The binder covers a patch of the bacterial ribonuclease VapC made up of short stretches of helix and the loops that adjoin them. Leucines, an alanine and a tyrosine give part of this surface a nonpolar character, and beside them runs a segment carrying a proline and several arginines. The binder is a helical miniprotein of 65 residues. All structures and binding effects described here are computed, and none has been measured.

Target sequence: MILDTNAVSALLAGQNGSLHRILDGADQHHLPLPVIAEYQYGLLRLPRPQRLQSLFRRLEADSIVLLPDRTTADVYATVRQELKTKGQPISENDVWIAALSRQFDLEVVSQDAHFDHVPRIRRISW

Starting binder sequence: MNARQRRKARVLQAKYLKAWHAYNKSSTDKTEEDARDAYDEAEAYYVSEGLDNEFNAFLLEVIAQ

Predicted complex (target, then binder):
């Protein structure tokens, strides 16, 4: 399964009940590069980043980092076109996350219902 | 969090957010020092009350802005 930004935030804030059970049911969780980039940018904006940086490093060490490749670019273009045709755009980073989900056949753990607009991916919410 | 904790936390959060916004708008030695001081005050309170997770949640909301 793939962790979206809001799932990572819930884990770092001291996950409870529902999210913990979802993650315990999976062999591995994946941390997509766009989510890592969002967190690294957020940490740069803090005057004392060390607390969150330490928590994030532990999560990253327990995750498989999911990197885009050349195939991801093709899937990204297809997803973007599908959403444009439906009139249901999502953020640039969410298009990359959706493309990785489709390419690698991995569910997205997210509270963002916008992922439900993307054909042939599945979202797990808590 | 009980009502006393919520009241104190709200004051500390507002102080930090004001200092943090100033720091992000203009990264000077003064704005950085003010934001660090507000951070340290907030962290000390949350930790002393055993509210570490609540502090983490607050910081995560801040960087999501």
């Amino acid at each position: 399964m793939i962790l979206d930004t809001n799932a990572v935030s819930a884990l770092l804030a001291g996950q409870n009940g529902s999210l913990h059970r979802i993650l315990d049911g999976a062999d591995q969780h994946h941390l997509p590069l766009p989510v890592i980039a969002e967190y690294q940018y957020g940490l740069l904006r803090l005057p004392r980043p060390q607390r969150l940086q330490s928590l994030f490093r532990r999560l990253e060490a327990d995750s498989i980092v999911l990197l885009p490749d050349r195939t991801t670019a093709d899937v990204y273009a297809t997803v973007r076109q599908e959403l444009k045709t439906k009139g249901q755009p999502i953020s640039e980073n969410d298009v990359w996350i959706a493309a990785l989900s489709r390419q690698f056949d991995l569910e997205v753990v997210s509270q963002d219902a916008h992922f439900d607009h993307v054909p042939r991916i599945r979202r797990i919410s808590w | 969090m009980n009502a006393r904790q919520r009241r104190k936390a709200r004051v500390l959060q507002a102080k930090y957010l004001k200092a943090w916004h100033a720091y992000n708008k203009s990264s000077t030695d003064k704005t950085e020092e003010d934001a660090r001081d507000a951070y340290d005050e907030a962290e000390a309170y949350y930790v002393s009350e055993g509210l570490d997770n609540e502090f983490n949640a607050f910081l995560l909301e801040v960087i999501a802005q």

In the starting model, binder helix 1 lies against target R45 and P47, helix 2 meets P47, R48 and R51, and helix 3 runs across R51 and the nonpolar surface around L52. Each trial makes one mutation in the working design, the best binder found up to that point, and is judged against it. Mutations always refer to the binder.

In trial 1, W20F likely favors complex formation. The tryptophan in helix 1 packs on target R45 and forms a hydrogen bond to its backbone. Phenylalanine cannot make that bond, but it stays against R45 and also touches target L46 and P47. The smaller, wholly nonpolar ring appears to fit this stretch well enough to outweigh the lost bond. W20F is carried into the working design.

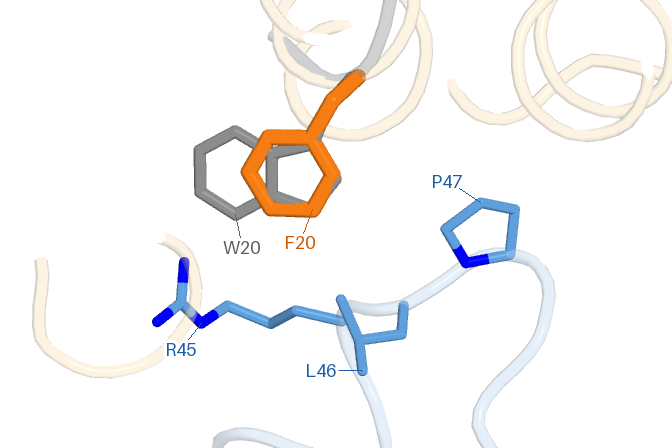
W20F beside target R45, L46 and P47, with the old side chain in gray, the new one in orange and target residues in blue. In every panel, a dashed line is a polar contact in that particular model; a bond that most other predictions lack is treated as absent in the text.

In trial 2, the D40M variant is predicted to associate much less readily than the working design. D40, in helix 2, packs on target R48 and forms a salt bridge with it, whereas the uncharged methionine only grazes the arginine. Binder F20 and R36 also lose their contacts with target P47, which suggests that the aspartate helps seat the binder against the whole loop. D40 is retained.

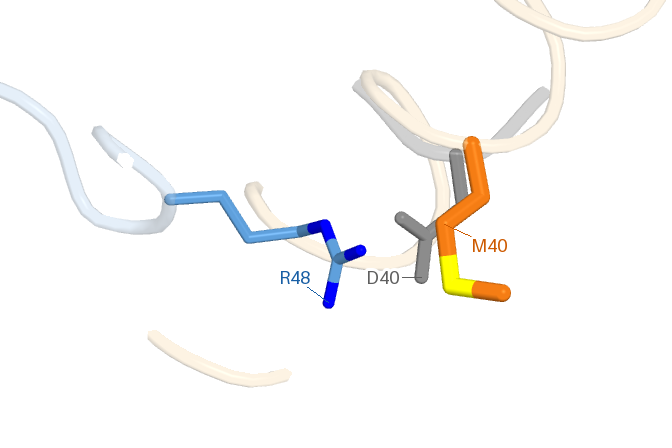
D40M with target R48.

In trial 3, the E43A variant probably binds less strongly, according to the model. E43 reaches from helix 2 to form a salt bridge with target R51. Alanine has neither the length nor the charge to do so and makes no lasting contact with the target. The missing charge pair is the likely cost, and the glutamate stays.

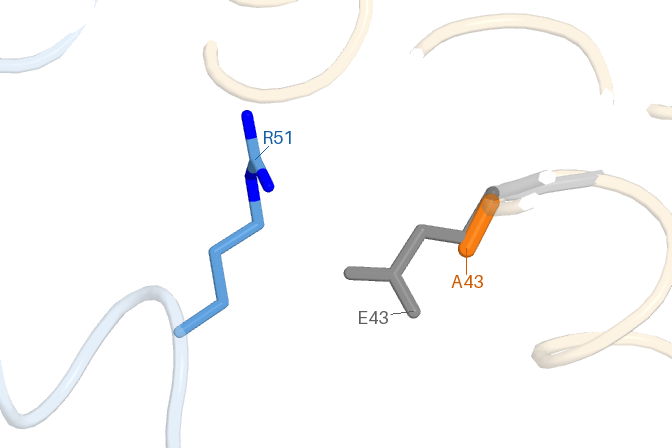
E43A with target R51.

Trial 4 assesses D40E, and the variant is expected to bind far less strongly than the working design. Glutamate preserves the salt bridge with target R48 but no longer packs against that residue as aspartate does. Negative charge alone is therefore not enough here. The extra methylene group may spoil a close fit, although the change in contacts is small for so large an effect.

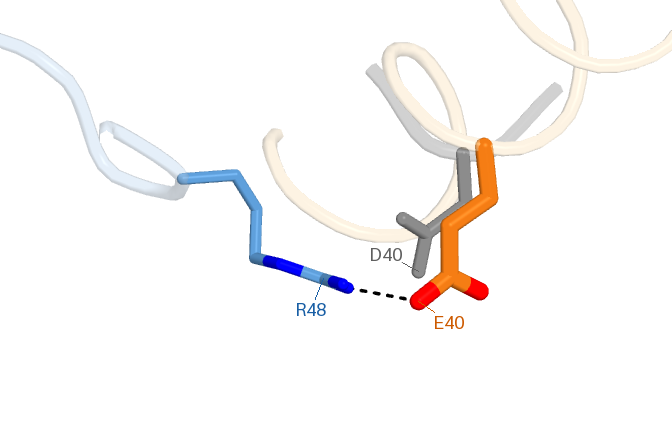
D40E with target R48.

Trial 5 introduces D52Y, after which predicted binding is reduced. Binder D52, in helix 3, is another salt-bridge partner of target R51. Tyrosine could in principle stack on an arginine, but here it hardly reaches R51. Together with E43A, this suggests that R51 is best met by both acidic side chains, and D52 is kept.

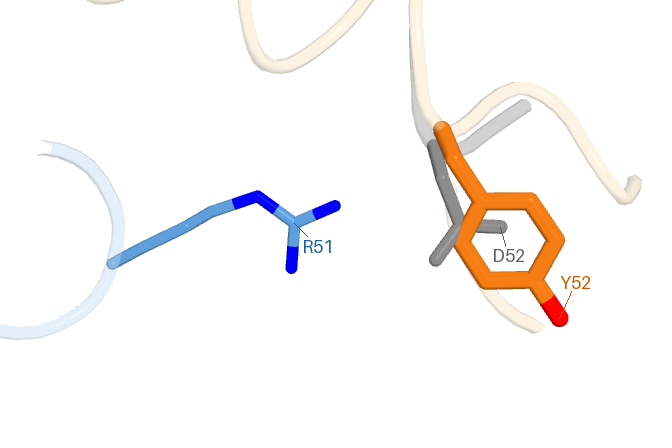
D52Y with target R51.

In trial 6, L59A likely disfavors complex formation to a large degree. L59, in helix 3, packs on target L52, pairing two nonpolar side chains. With alanine in its place, the complex cannot be modelled with confidence, so the new contacts are uncertain. Shortening the side chain plausibly leaves a gap in the hydrophobic part of the interface. The leucine remains.

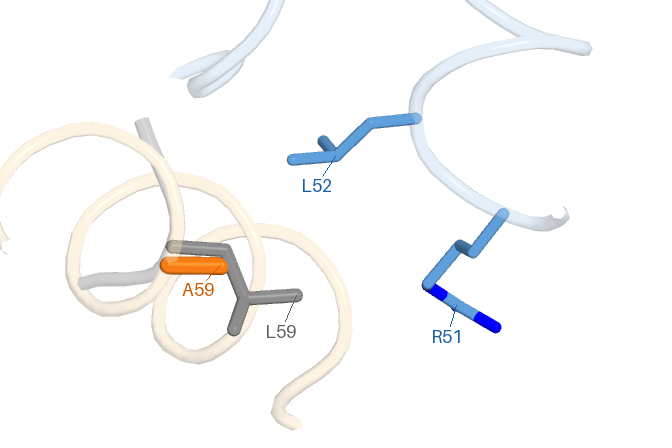
L59A near target R51 and L52.

In trial 7, the N53W variant is predicted to associate less readily than the working design. In that design, N53 of helix 3 forms a hydrogen bond to the backbone of target G14. Tryptophan replaces the bond with packing on target A13 and G14, while binder F20 loses touch with target P47. The added bulk does not seem to repay the loss of the polar contact, and the mutation is dropped.

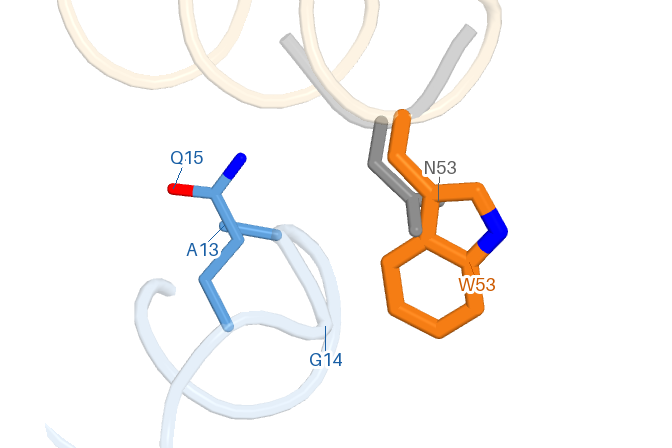
N53W beside target A13, G14 and Q15.

In trial 8, the Y39V variant probably binds much less strongly in the model. Binder Y39, in helix 2, packs on target R48, and so does valine, so the contacts alone do not explain the result. One possibility is that a broad aromatic ring covers the arginine better than a short branched side chain. Valine is also less suited to a helix. The tyrosine is retained.

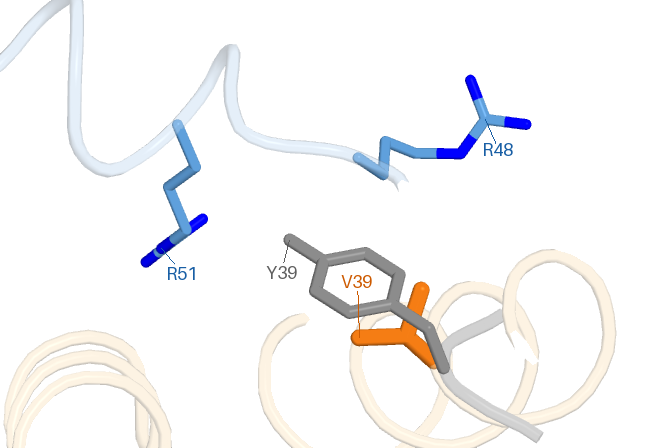
Binder Y39V near target R48 and R51.

Trial 9 assesses I63N, and the variant is expected to bind less strongly than the working design. I63, late in helix 3, packs on target Y39, G42 and L46, and its backbone forms a hydrogen bond to target R45. Asparagine keeps that bond and the contacts with G42 and L46, but trades target Y39 for target L52. Elsewhere, binder A57 gains contact with target A13 and binder L60 loses target S9. A polar amide is probably a poorer match for these largely nonpolar surroundings, and I63 stays.

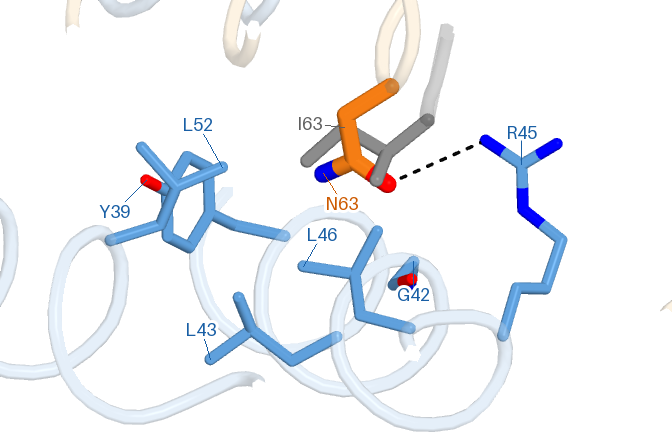
I63N among target Y39, G42, L43, R45, L46 and L52.

Trial 10 introduces L60K, after which predicted binding is sharply reduced. L60 extends from helix 3 into a mostly hydrophobic site formed by target S9, L12, A13, Y39 and L52. The lysine variant yields no reliable model of the complex. Burying a positive charge among these residues, none of which can neutralize it, would be costly and is a reasonable explanation. L60 is kept.

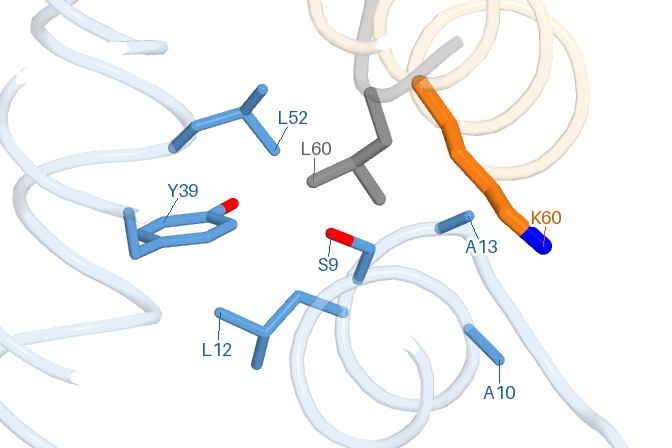
L60K among target S9, A10, L12, A13, Y39 and L52.

In trial 11, A35M likely disfavors complex formation. Both alanine and methionine pack on target P47 from helix 2, but the contacts around them change. Binder Y39 gains packing on P47 and a hydrogen bond to the backbone of target R48, and binder E43 gains packing on target R51. In helix 1, however, F20 loses target L46 and P47, and Y23 loses P47. The longer side chain appears to crowd these rings away from the loop, so the alanine remains.

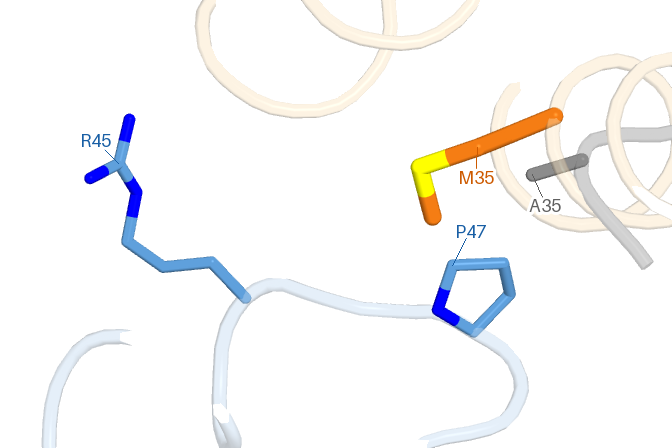
A35M near target R45 and P47.

In trial 12, the F55D variant is predicted to associate far less readily than the working design. Binder F55, in helix 3, packs on target R51. An aspartate might seem a natural partner for the arginine, yet no trustworthy bound arrangement emerges for the variant. Binder E43 and D52 already supply negative charge to R51, and what this position contributes is probably a nonpolar face to lie against it. F55 stays.

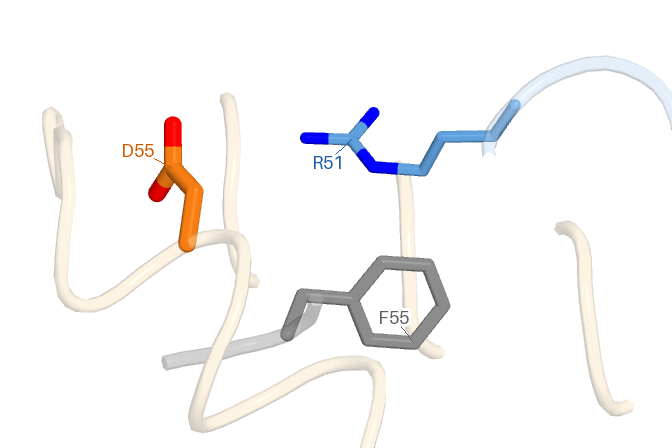
F55D near target R51, with the variant laid onto the pose of the working design.

In trial 13, the D40Q variant probably binds much less strongly, as modelled. Glutamine still packs on target R48, but its neutral amide cannot form the salt bridge. As with methionine, binder F20 and R36 lose their contacts with target P47, including the hydrogen bond from R36 to its backbone. Packing on R48 does not seem sufficient without the charge, and the mutation is discarded.

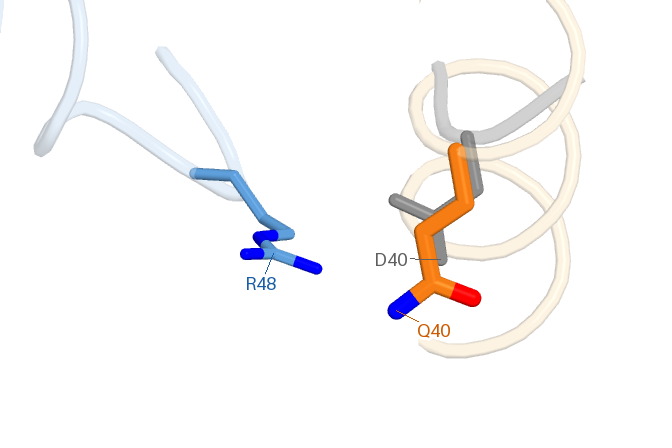
D40Q with target R48.

Trial 14 assesses D40N, and the variant is expected to bind far less strongly than the working design. Asparagine is nearly the same size as aspartate, but offers target R48 a hydrogen bond in place of the salt bridge and packing. Binder F20 loses target P47. Binder R36 no longer sits close to the like-charged R48, yet any relief from repulsion fails to compensate. Taken together, the substitutions at position 40 imply a need for both the charge and the short reach of aspartate, which is retained.

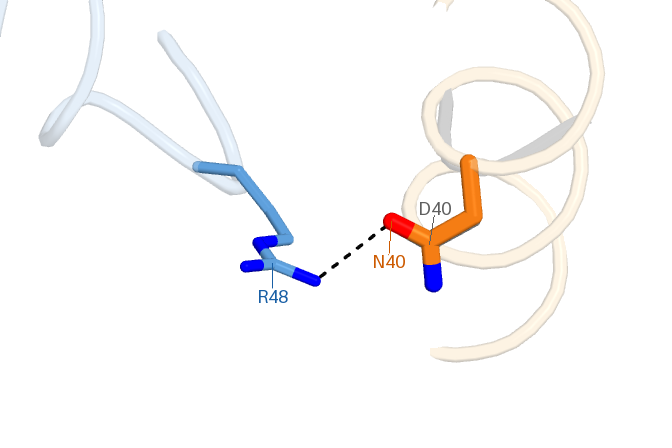
D40N with target R48.

Trial 15 introduces F55Y, after which predicted binding is greatly reduced. Tyrosine packs on target R51 just as phenylalanine does, so the contacts leave this loss unexplained. The added hydroxyl may lack room or a hydrogen-bonding partner. Both substitutions at this position are consistent with a preference for a purely nonpolar ring, and F55 is kept.

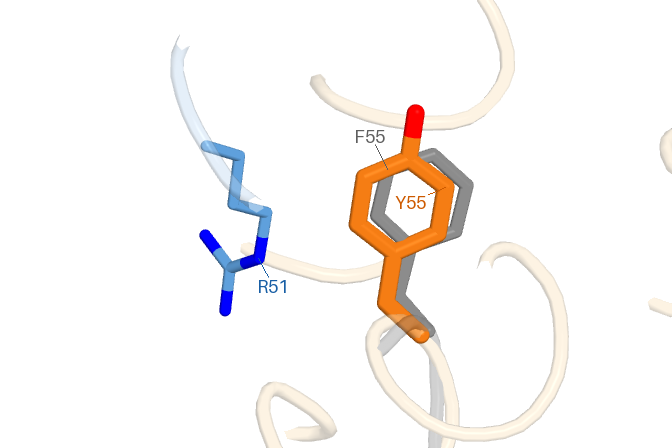
F55Y with target R51.

In trial 16, I63E likely disfavors complex formation. Glutamate keeps the packing on target G42 and L46 and the hydrogen bond from its own backbone to target R45, but forms no salt bridge with that arginine. As with asparagine, the contact with target Y39 disappears and binder L60 loses target S9. The shared pattern suggests that a hydrophobic side chain here helps settle this end of helix 3 on the target. I63 remains.

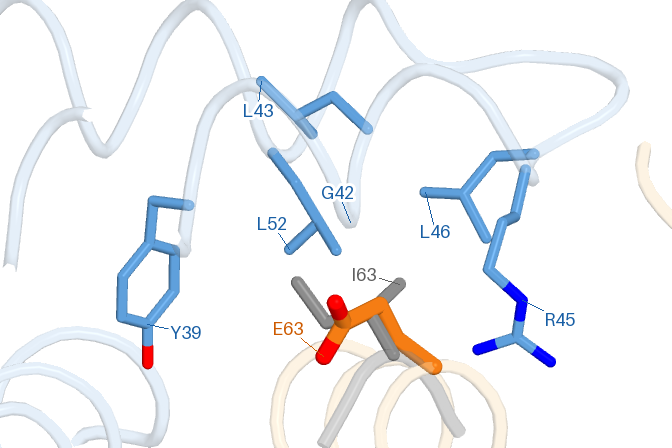
I63E among target Y39, G42, L43, R45, L46 and L52.

In trial 17, the Y16F variant is predicted to associate more readily than the working design. Either ring packs on target P47 from helix 1. With phenylalanine, binder N24 gains packing on target R45 and binder Y39 gains P47, while F20 gives up its own contact with the proline. The tyrosine hydroxyl makes no hydrogen bond to the target, and removing it may let the neighboring side chains settle more favorably around the loop. Y16F is carried forward.

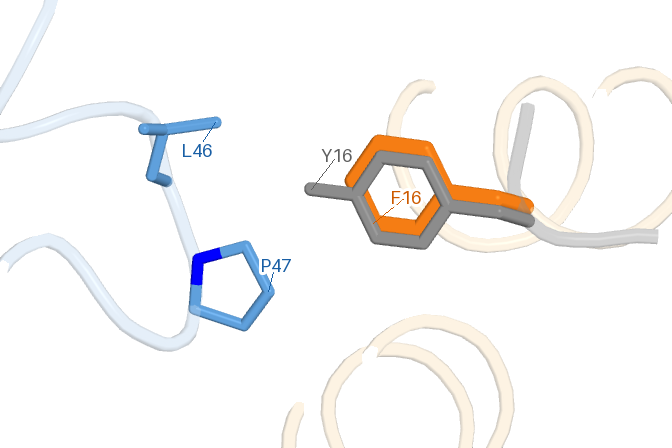
Y16F beside target L46 and P47.

The best design overall combines W20F and Y16F. It is predicted to bind far more strongly than the starting design, and its interface is modelled with confidence.

Final binder sequence: MNARQRRKARVLQAKFLKAFHAYNKSSTDKTEEDARDAYDEAEAYYVSEGLDNEFNAFLLEVIAQ

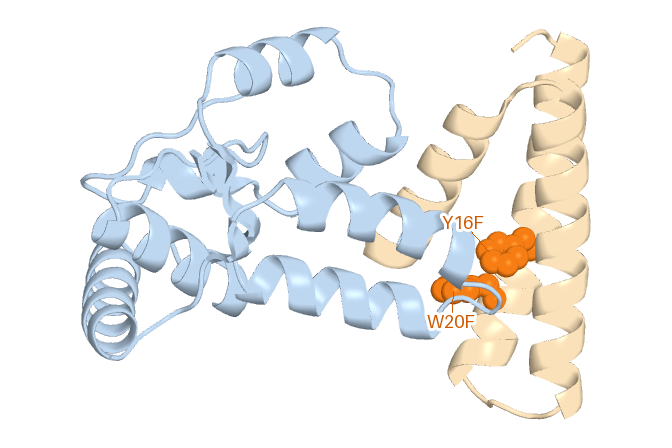
The final complex, with the target in pale blue, the binder in pale orange and the side chains that differ from the start as orange spheres.

The predictions favor a binder that surrounds target R45, L46 and P47 with aromatic rings, meets R48 and R51 with both charge and packing, and fills the adjoining hydrophobic surface. Against the first of these regions, phenylalanine is preferred to tyrosine at binder position 16 and to tryptophan at 20, while a small alanine at 35 appears to leave the rings room. Target R48 is best served by aspartate at binder position 40 and tyrosine at 39. Target R51 favors the acidic pair E43 and D52 together with the unsubstituted ring of F55. On the nonpolar surface around target Y39 and L52, the models favor the aliphatic side chains of binder L59, L60 and I63.

The changes to avoid, on these predictions, are neutralizing or lengthening D40, removing either acidic partner of R51, shrinking binder Y39 or L59, adding bulk at 35 or 53, and placing polar or charged groups at 55, 60 or 63. Chemical similarity is no safeguard, since D40E and F55Y each keep their target partner and still carry large predicted penalties.